# Designing a minibinder against copper resistance protein C

The target was copper resistance protein C from Pseudomonas syringae pv. tomato.

Target sequence: HPKLVSSTPAEGSEGAAPAKIELHFSENLVTQFSGAKLVMTAMPGMEHSPMAVKAAVSGGGDPKTMVITPASPLTAGTYKVDWRAVSSDTHPITGSVTFKVK

Starting binder sequence: SPETAEEFLARARRVIEKGMRELKEKGIFTKASLRRLRRRLLRELAGDDPRKRKLFDLLFANLAWQMAPEGQDFSGFNFNQ

Modelled complex:
């Protein structure tokens, strides 16, 4: 079963707006059966219901890496990536990564 | 020449996305309607071919997850029941 090994931005981190988000998995992913969603859950000083953020999801050249590229520069706030990973064992695993942009 | 897995998945993706978009437009994007859509499209696209049926189900589950309304969790949902 695929497992999230690391991400950039890291879980719980706060920093500058990333141009891309990378998720690194323990196993090769099957791209057609894997994916991610990017949502904003808070603006500075105000939490809100999840709001979808336009982003493209692609492989990272490395078959264990999923890349999420926001369509526009991310503004200050709290973001969550919900991800779904499927490897050759066909067993889907889901999870999330949360980070803040200053 | 025979249809490759990649060609089948591309064709199936278009048909599944159209069906799911229609469910969303009608306000009936539910587990029950997805099960009915799955049964119809699986028969139409894969017939009795066990390889195509497996590829279809993996793709269908991913697309249902991607298109699910916020606050709904379809990640572990078994659409063949």
């Amino acid at each position: 079963h695929p497992k999230l090994v690391s991400s950039t931005p890291a879980e719980g981190s706060e920093g500058a707006a990333p141009a891309k988000i990378e998720l690194h998995f323990s196993e090769n992913l099957v791209t057609q059966f894997s994916g991610a969603k990017l949502v904003m859950t808070a603006m500075p000083g105000m939490e809100h219901s999840p709001m979808a953020v336009k982003a493209a999801v692609s492989g990272g050249g490395d078959p264990k890496t999923m890349v999420i590229t926001p369509a526009s520069p991310l503004t200050a706030g709290t973001y969550k990536v919900d991800w779904r990973a499927v490897s050759s064992d066909t067993h889907p695993i889901t999870g999330s990564v949360t980070f803040k942009v200053k | 020449s025979p249809e490759t897995a990649e060609e089948f998945l591309a064709r199936a993706r278009r048909v599944i996305e159209k069906g799911m978009r229609e469910l969303k437009e009608k306000g009936i994007f539910t587990k029950a309607s997805l099960r009915r859509l799955r049964r119809r499209l699986l028969r139409e696209l894969a017939g009795d071919d066990p390889r195509k049926r497996k590829l279809f189900d993996l793709l269908f589950a991913n697309l249902a997850w991607q298109m699910a309304p916020e606050g709904q969790d379809f990640s572990g949902f078994n659409f063949n029941q």

All structures and binding outcomes described here were predicted by computation, not measured.

## Target Arg84 and the helix around Gln32

Step 1, L42R+A61E, scored above the starting design and became the reference, the design on which further swaps were made. On binder helix 3, Ala61 had only grazed target Arg84, whereas the longer, negatively charged Glu61 formed a salt bridge with it. Binder Glu70 also gained contact with target Ala52. Position 42 stayed off the interface, so the bridge was the likelier cause, though it was not tested alone.

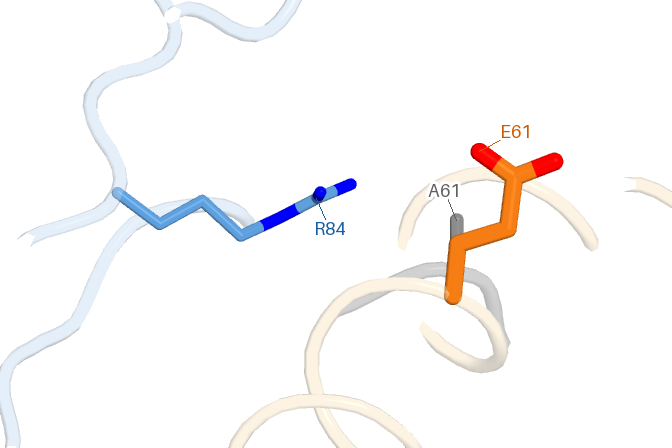
A61E beside target Arg84, with the old side chain in gray, the new one in orange and the target in blue. Here and below, any dashes link polar atoms that lie close in one sampled model; the description keeps to bonds found in a majority of the models.

Step 2, A10R+K52R+G76N, was computed to be slightly favorable, and all three swaps were carried forward. Binder Arg10 just reached target Gln32, while positions 52 and 76 made no lasting contact. The interface offered little to explain the gain.

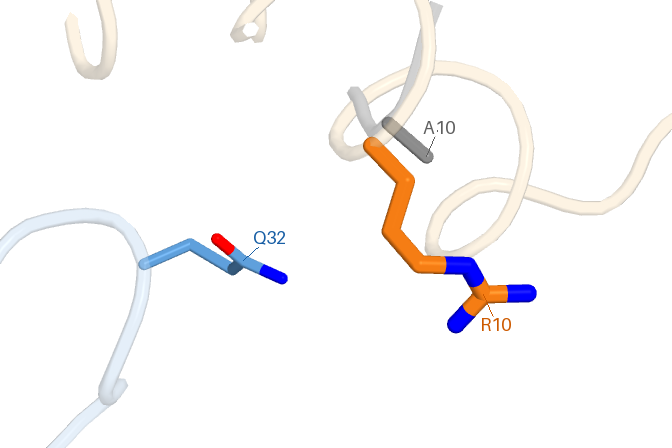
A10R near target Gln32.

Step 3, N62Q+W65F, was predicted to be neutral and was not kept. Binder Asn62 had hydrogen-bonded to the backbone of target Gln32 and Ser34; glutamine kept the Ser34 bond and exchanged the other for one to Arg84. Binder Phe65 covered the same stretch of target strands as tryptophan, except for Gly35, suggesting that a smaller aromatic ring could serve.

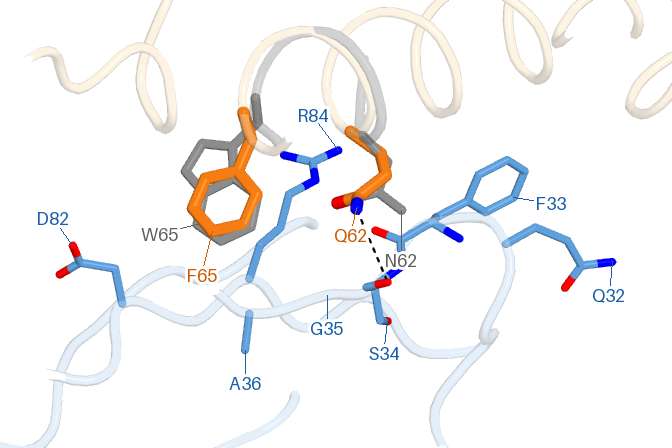
N62Q+W65F with target Gln32 through Ala36, Asp82 and Arg84.

## The binder loop beside target Val39 and Pro50

Step 4, A32E+S33G+E70P, scored level with the reference and was set aside. In the binder loop, Glu70 had skimmed target Val39 and Pro50, while proline settled against both and Ala52, a nonpolar ring on a nonpolar patch. However, binder Leu55 lost contact with target Phe33. Neither helix 2 swap engaged the target.

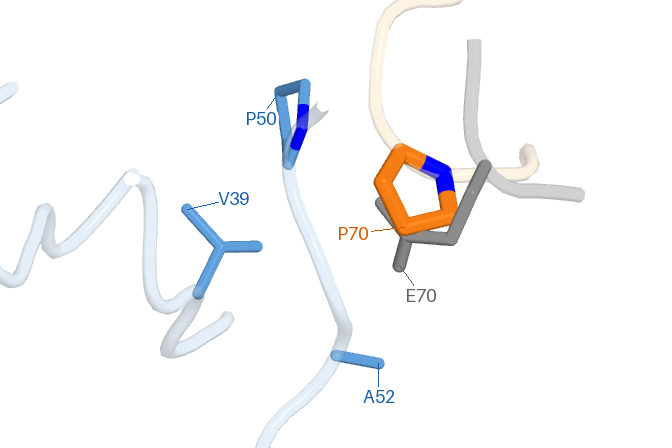
E70P with target Val39, Pro50 and Ala52.

Step 5, G19A+S33G+E70P, gave slightly higher predicted affinity and became the reference. Binder Pro70 covered the same patch, this time without the loss of Leu55 from target Phe33. The design differed from step 4 only at binder positions 19 and 32, both off the interface, so their influence was presumably indirect.

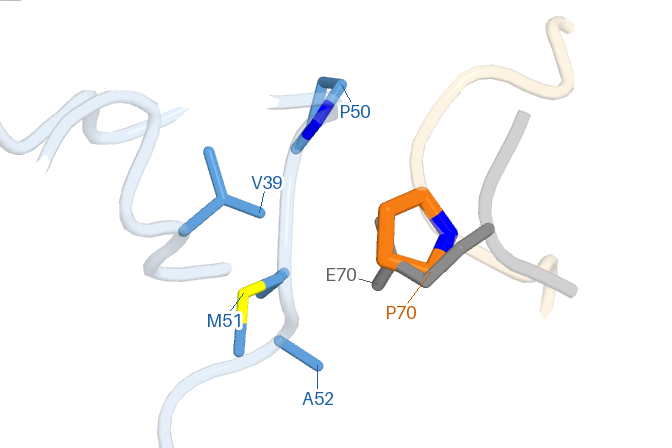
E70P among target Val39, Pro50, Met51 and Ala52.

## Around target Phe33 and Ser34

Step 6, R13Q+L58E, scored far below the reference and was dropped. Binder Arg13 had hydrogen-bonded to target Gln32, which the shorter Gln13 failed to do. Glu58 still touched target Phe33 but left Thr90, and binder Leu55 and Leu59 both came away from Phe33. A charge probably disturbed this hydrophobic cluster, although the missing hydrogen bond may have shared the blame.

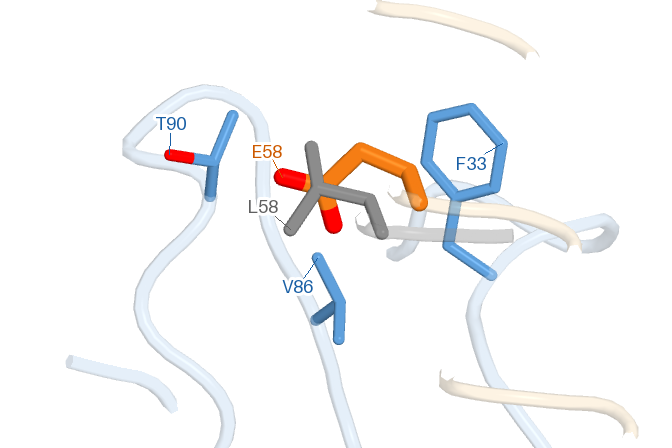
L58E with target Phe33, Val86 and Thr90.

Step 7, N62Y+P70F, produced a poorer predicted binder, so the reference stood. Binder Tyr62 lay along target Phe33, Ser34 and Gly35 without the backbone hydrogen bonds of asparagine, and Phe70 missed target Ala52. Binder Arg13 and Leu55 also lost their partners. Either swap could have been responsible.

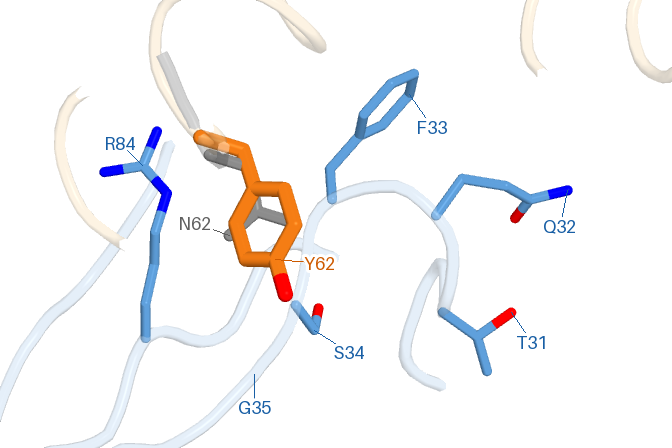
N62Y beside target Thr31 through Gly35 and Arg84.

Step 8, L55Y+Q66S+P70A, left predicted affinity about unchanged and was not adopted. Binder Tyr55 rested on target Phe33 as leucine had, Ser66 remained peripheral, and Ala70 shifted to target Met51 and Ala52. Both nonpolar sites seemed to accept some variation in shape.

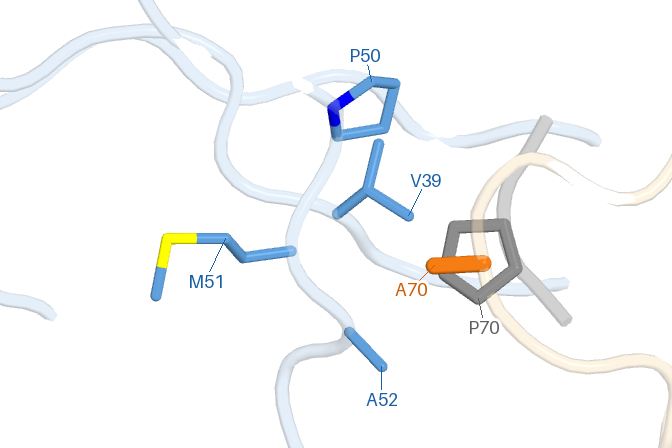
P70A with target Val39, Pro50, Met51 and Ala52.

Step 9, N62D+P70L, was predicted to be strongly deleterious and was discarded. Binder Asp62 gained a salt bridge to target Arg84 but lost the bonds to the target backbone, and Leu9 and Arg13 on binder helix 1 disengaged. Leu70 touched the same residues as the tolerated Ala70, which cast suspicion on aspartate. Unlike an amide, its charged group cannot donate a hydrogen bond and is costly to bury.

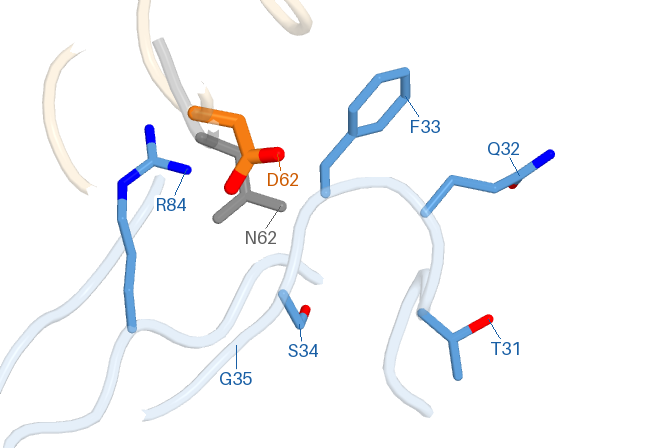
N62D with target Thr31 through Gly35 and Arg84.

Step 10, M20F+N62F, was computed to be neutral and was not retained. Binder Phe62 also gave up the backbone bonds but spread over target Gln32 through Gly35, and binder Ser75 picked up target Arg84 and Thr94. These gains may have offset the missing bonds and the contacts lost by binder Leu9, Arg13 and Leu55. Position 20 lay off the interface.

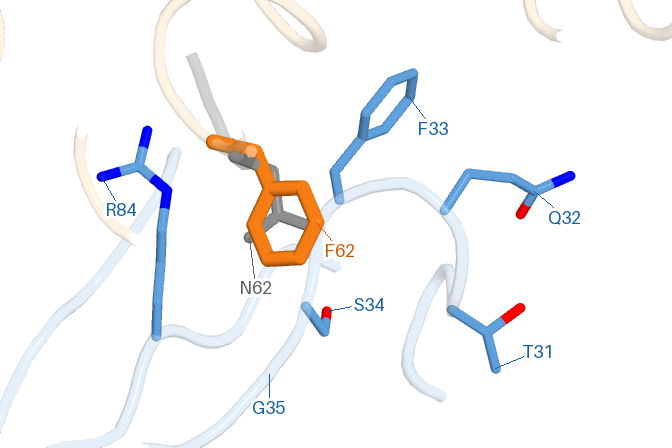
N62F alongside target Thr31 through Gly35 and Arg84.

## The target strands carrying Lys37 and Arg84

Step 11, I28V+R52K+A68G, scored about the same as the reference, which stayed in place. Binder Gly68 brushed target Lys37 as alanine had, and the other swapped residues made no stable contact, so little was at stake.

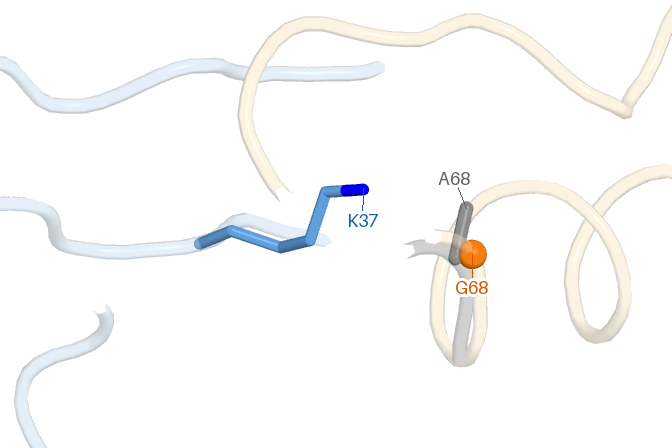
A68G near target Lys37.

Step 12, Q66D+A68E, had far lower predicted affinity and was rejected. Binder Glu68 formed a salt bridge with target Lys37, while Asp66, like the glutamine before it, hardly reached the target. Meanwhile, binder Leu9 and Arg13 lost target Gln32, and Asn62 lost its bond to target Ser34. The two nearby acids may have shifted the binder at a cost the bridge could not repay.

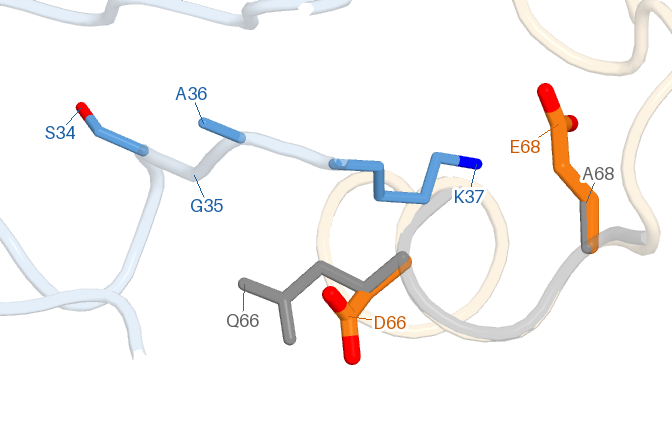
Q66D+A68E with target Ser34, Gly35, Ala36 and Lys37.

Step 13, E61W+Q66L, was computed to be slightly unfavorable and was not kept. Binder Trp61 made only glancing contact with target Arg84 in place of the salt bridge. Leu66 leaned on target Gly35, and new hydrogen bonds appeared elsewhere, perhaps softening the loss. As in step 1, the result was consistent with a benefit from Glu61.

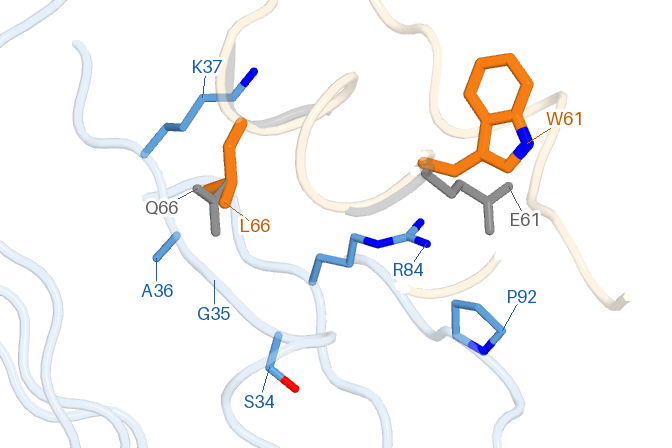
E61W+Q66L with target Ser34 through Lys37, Arg84 and Pro92.

## Binder helices 1 and 3 at target Gln32 and Phe33

Step 14, R10K+Q72K, made no appreciable difference to predicted affinity and was left behind. Binder Lys10 lacked the faint contact of arginine with target Gln32, and position 72 remained off the interface. The Arg10 contact therefore appeared dispensable.

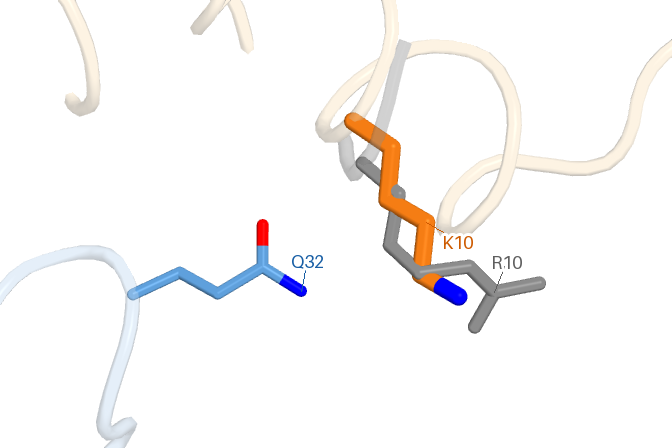
R10K near target Gln32.

Step 15, I16M+N62F+A68E, scored on a par with the reference and did not replace it. Binder Phe62 repeated its packing from step 10, Glu68 again paired with target Lys37, and Met16 stayed off the interface. Glu68 was thus tolerable in this setting, pointing to Asp66, or the two acids together, as the likelier problem in step 12.

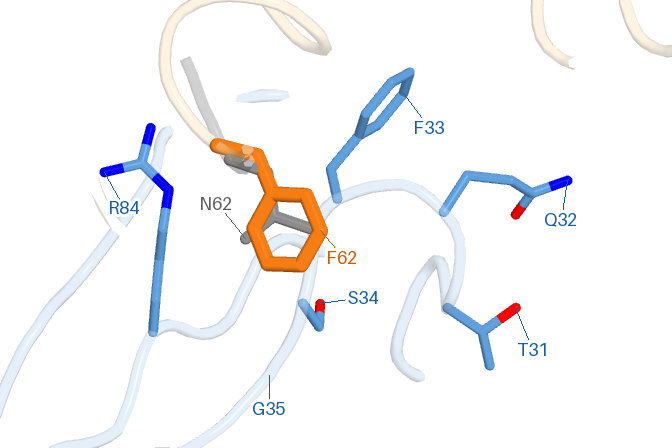
N62F with target Thr31 through Gly35 and Arg84.

Step 16, R10Q+R13Y+L59A, was predicted to be deleterious and was dropped. Binder Tyr13 hydrogen-bonded to the backbone of target Gln32, while Gln10 made no lasting contact. The short Ala59 scarcely reached target Phe33, binder Leu55 slipped off that ring, and Asn62 lost target Ser34. Thinning the leucine cluster was a plausible cause, though it was not isolated.

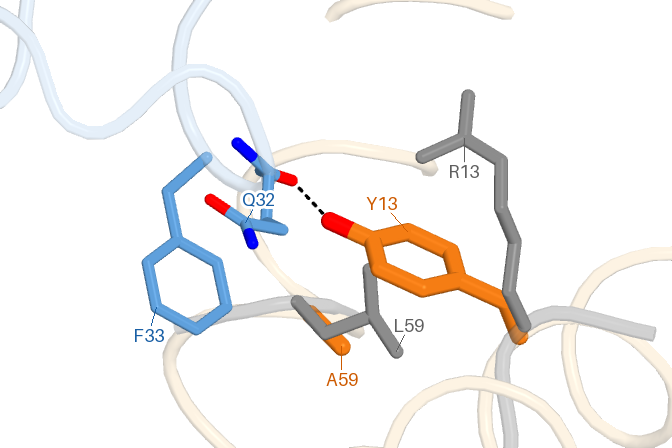
R13Y+L59A with target Gln32 and Phe33.

Step 17, P2K+D57E, gave a comparable predicted binder, and the reference was unchanged. Neither position engaged the target before or after. Added contacts from binder Leu59 to target Gln32 and from binder Ser75 to target Thr94 brought no evident benefit.

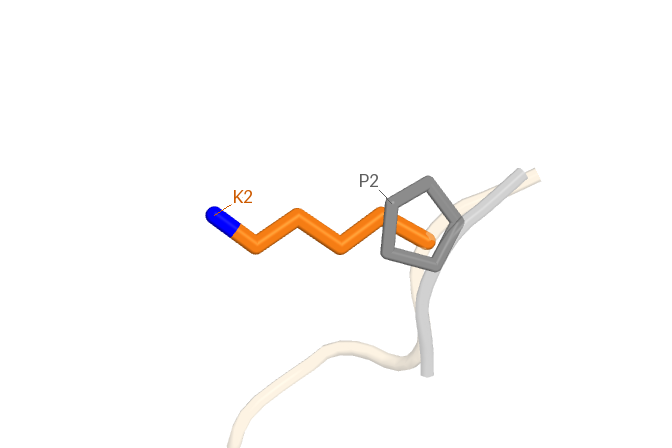
P2K, with no target residue near enough to be drawn.

Step 18, L55K+L58M+S75Y, was predicted to be neutral and was not carried forward. Binder Met58 preserved the contacts of leucine with target Phe33 and Thr90. Binder Lys55 still lay against Phe33, presumably through its hydrocarbon stem, while Tyr75 lost the light touch of serine on target Arg84 and Thr94.

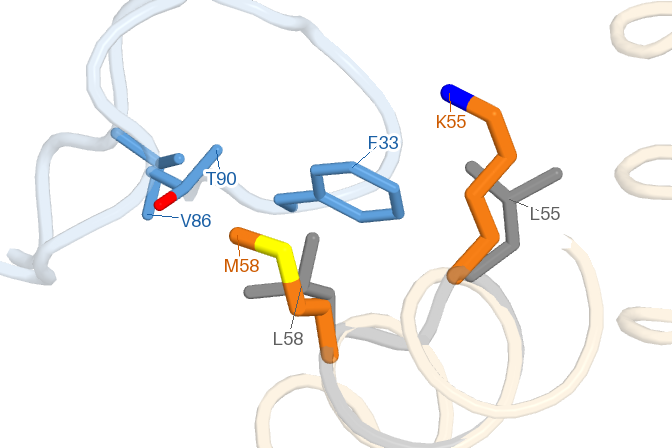
L55K+L58M with target Phe33, Val86 and Thr90.

## The interface as a whole

The best design was the reference from step 5, carrying A10R+G19A+S33G+L42R+K52R+A61E+E70P+G76N. It scored far above the start, and its interface was predicted with confidence.

Final binder sequence: SPETAEEFLRRARRVIEKAMRELKEKGIFTKAGLRRLRRRLRRELAGDDPRRRKLFDLLFENLAWQMAPPGQDFSNFNFNQ

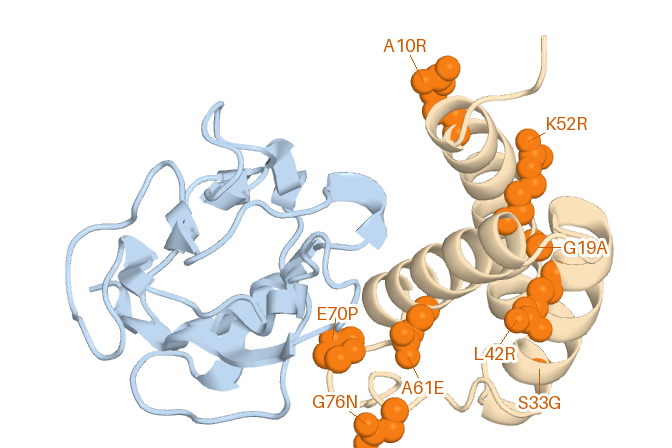
The final complex, with the target in pale blue, the binder in pale orange and side chains that differ from the start as orange spheres.

The predictions favored a nonpolar cradle for target Phe33, built from binder Leu9, Leu55, Leu58 and Leu59, with tyrosine or lysine tolerated at 55 and methionine at 58. Beside it, an aromatic residue at binder position 65 covered the target strands. The favored polar contacts joined binder Glu61 to target Arg84, binder Arg13 to target Gln32, and binder Asn62 to the target backbone, although glutamine and phenylalanine were also accepted at 62. Binder Pro70 suited the patch of target Val39, Pro50 and Ala52, with alanine a tolerated alternative.

The predictions disfavored designs with an acid at binder position 58, 62 or 66, with Leu59 cut back to alanine, or with Tyr62 and Phe70 together, and mildly disfavored one lacking the Glu61 bridge. Each of these swaps came with others, so individual blame remained an inference. Overall, the predictions favored a new salt bridge only when the contacts around target Gln32, Phe33 and Ser34 were preserved.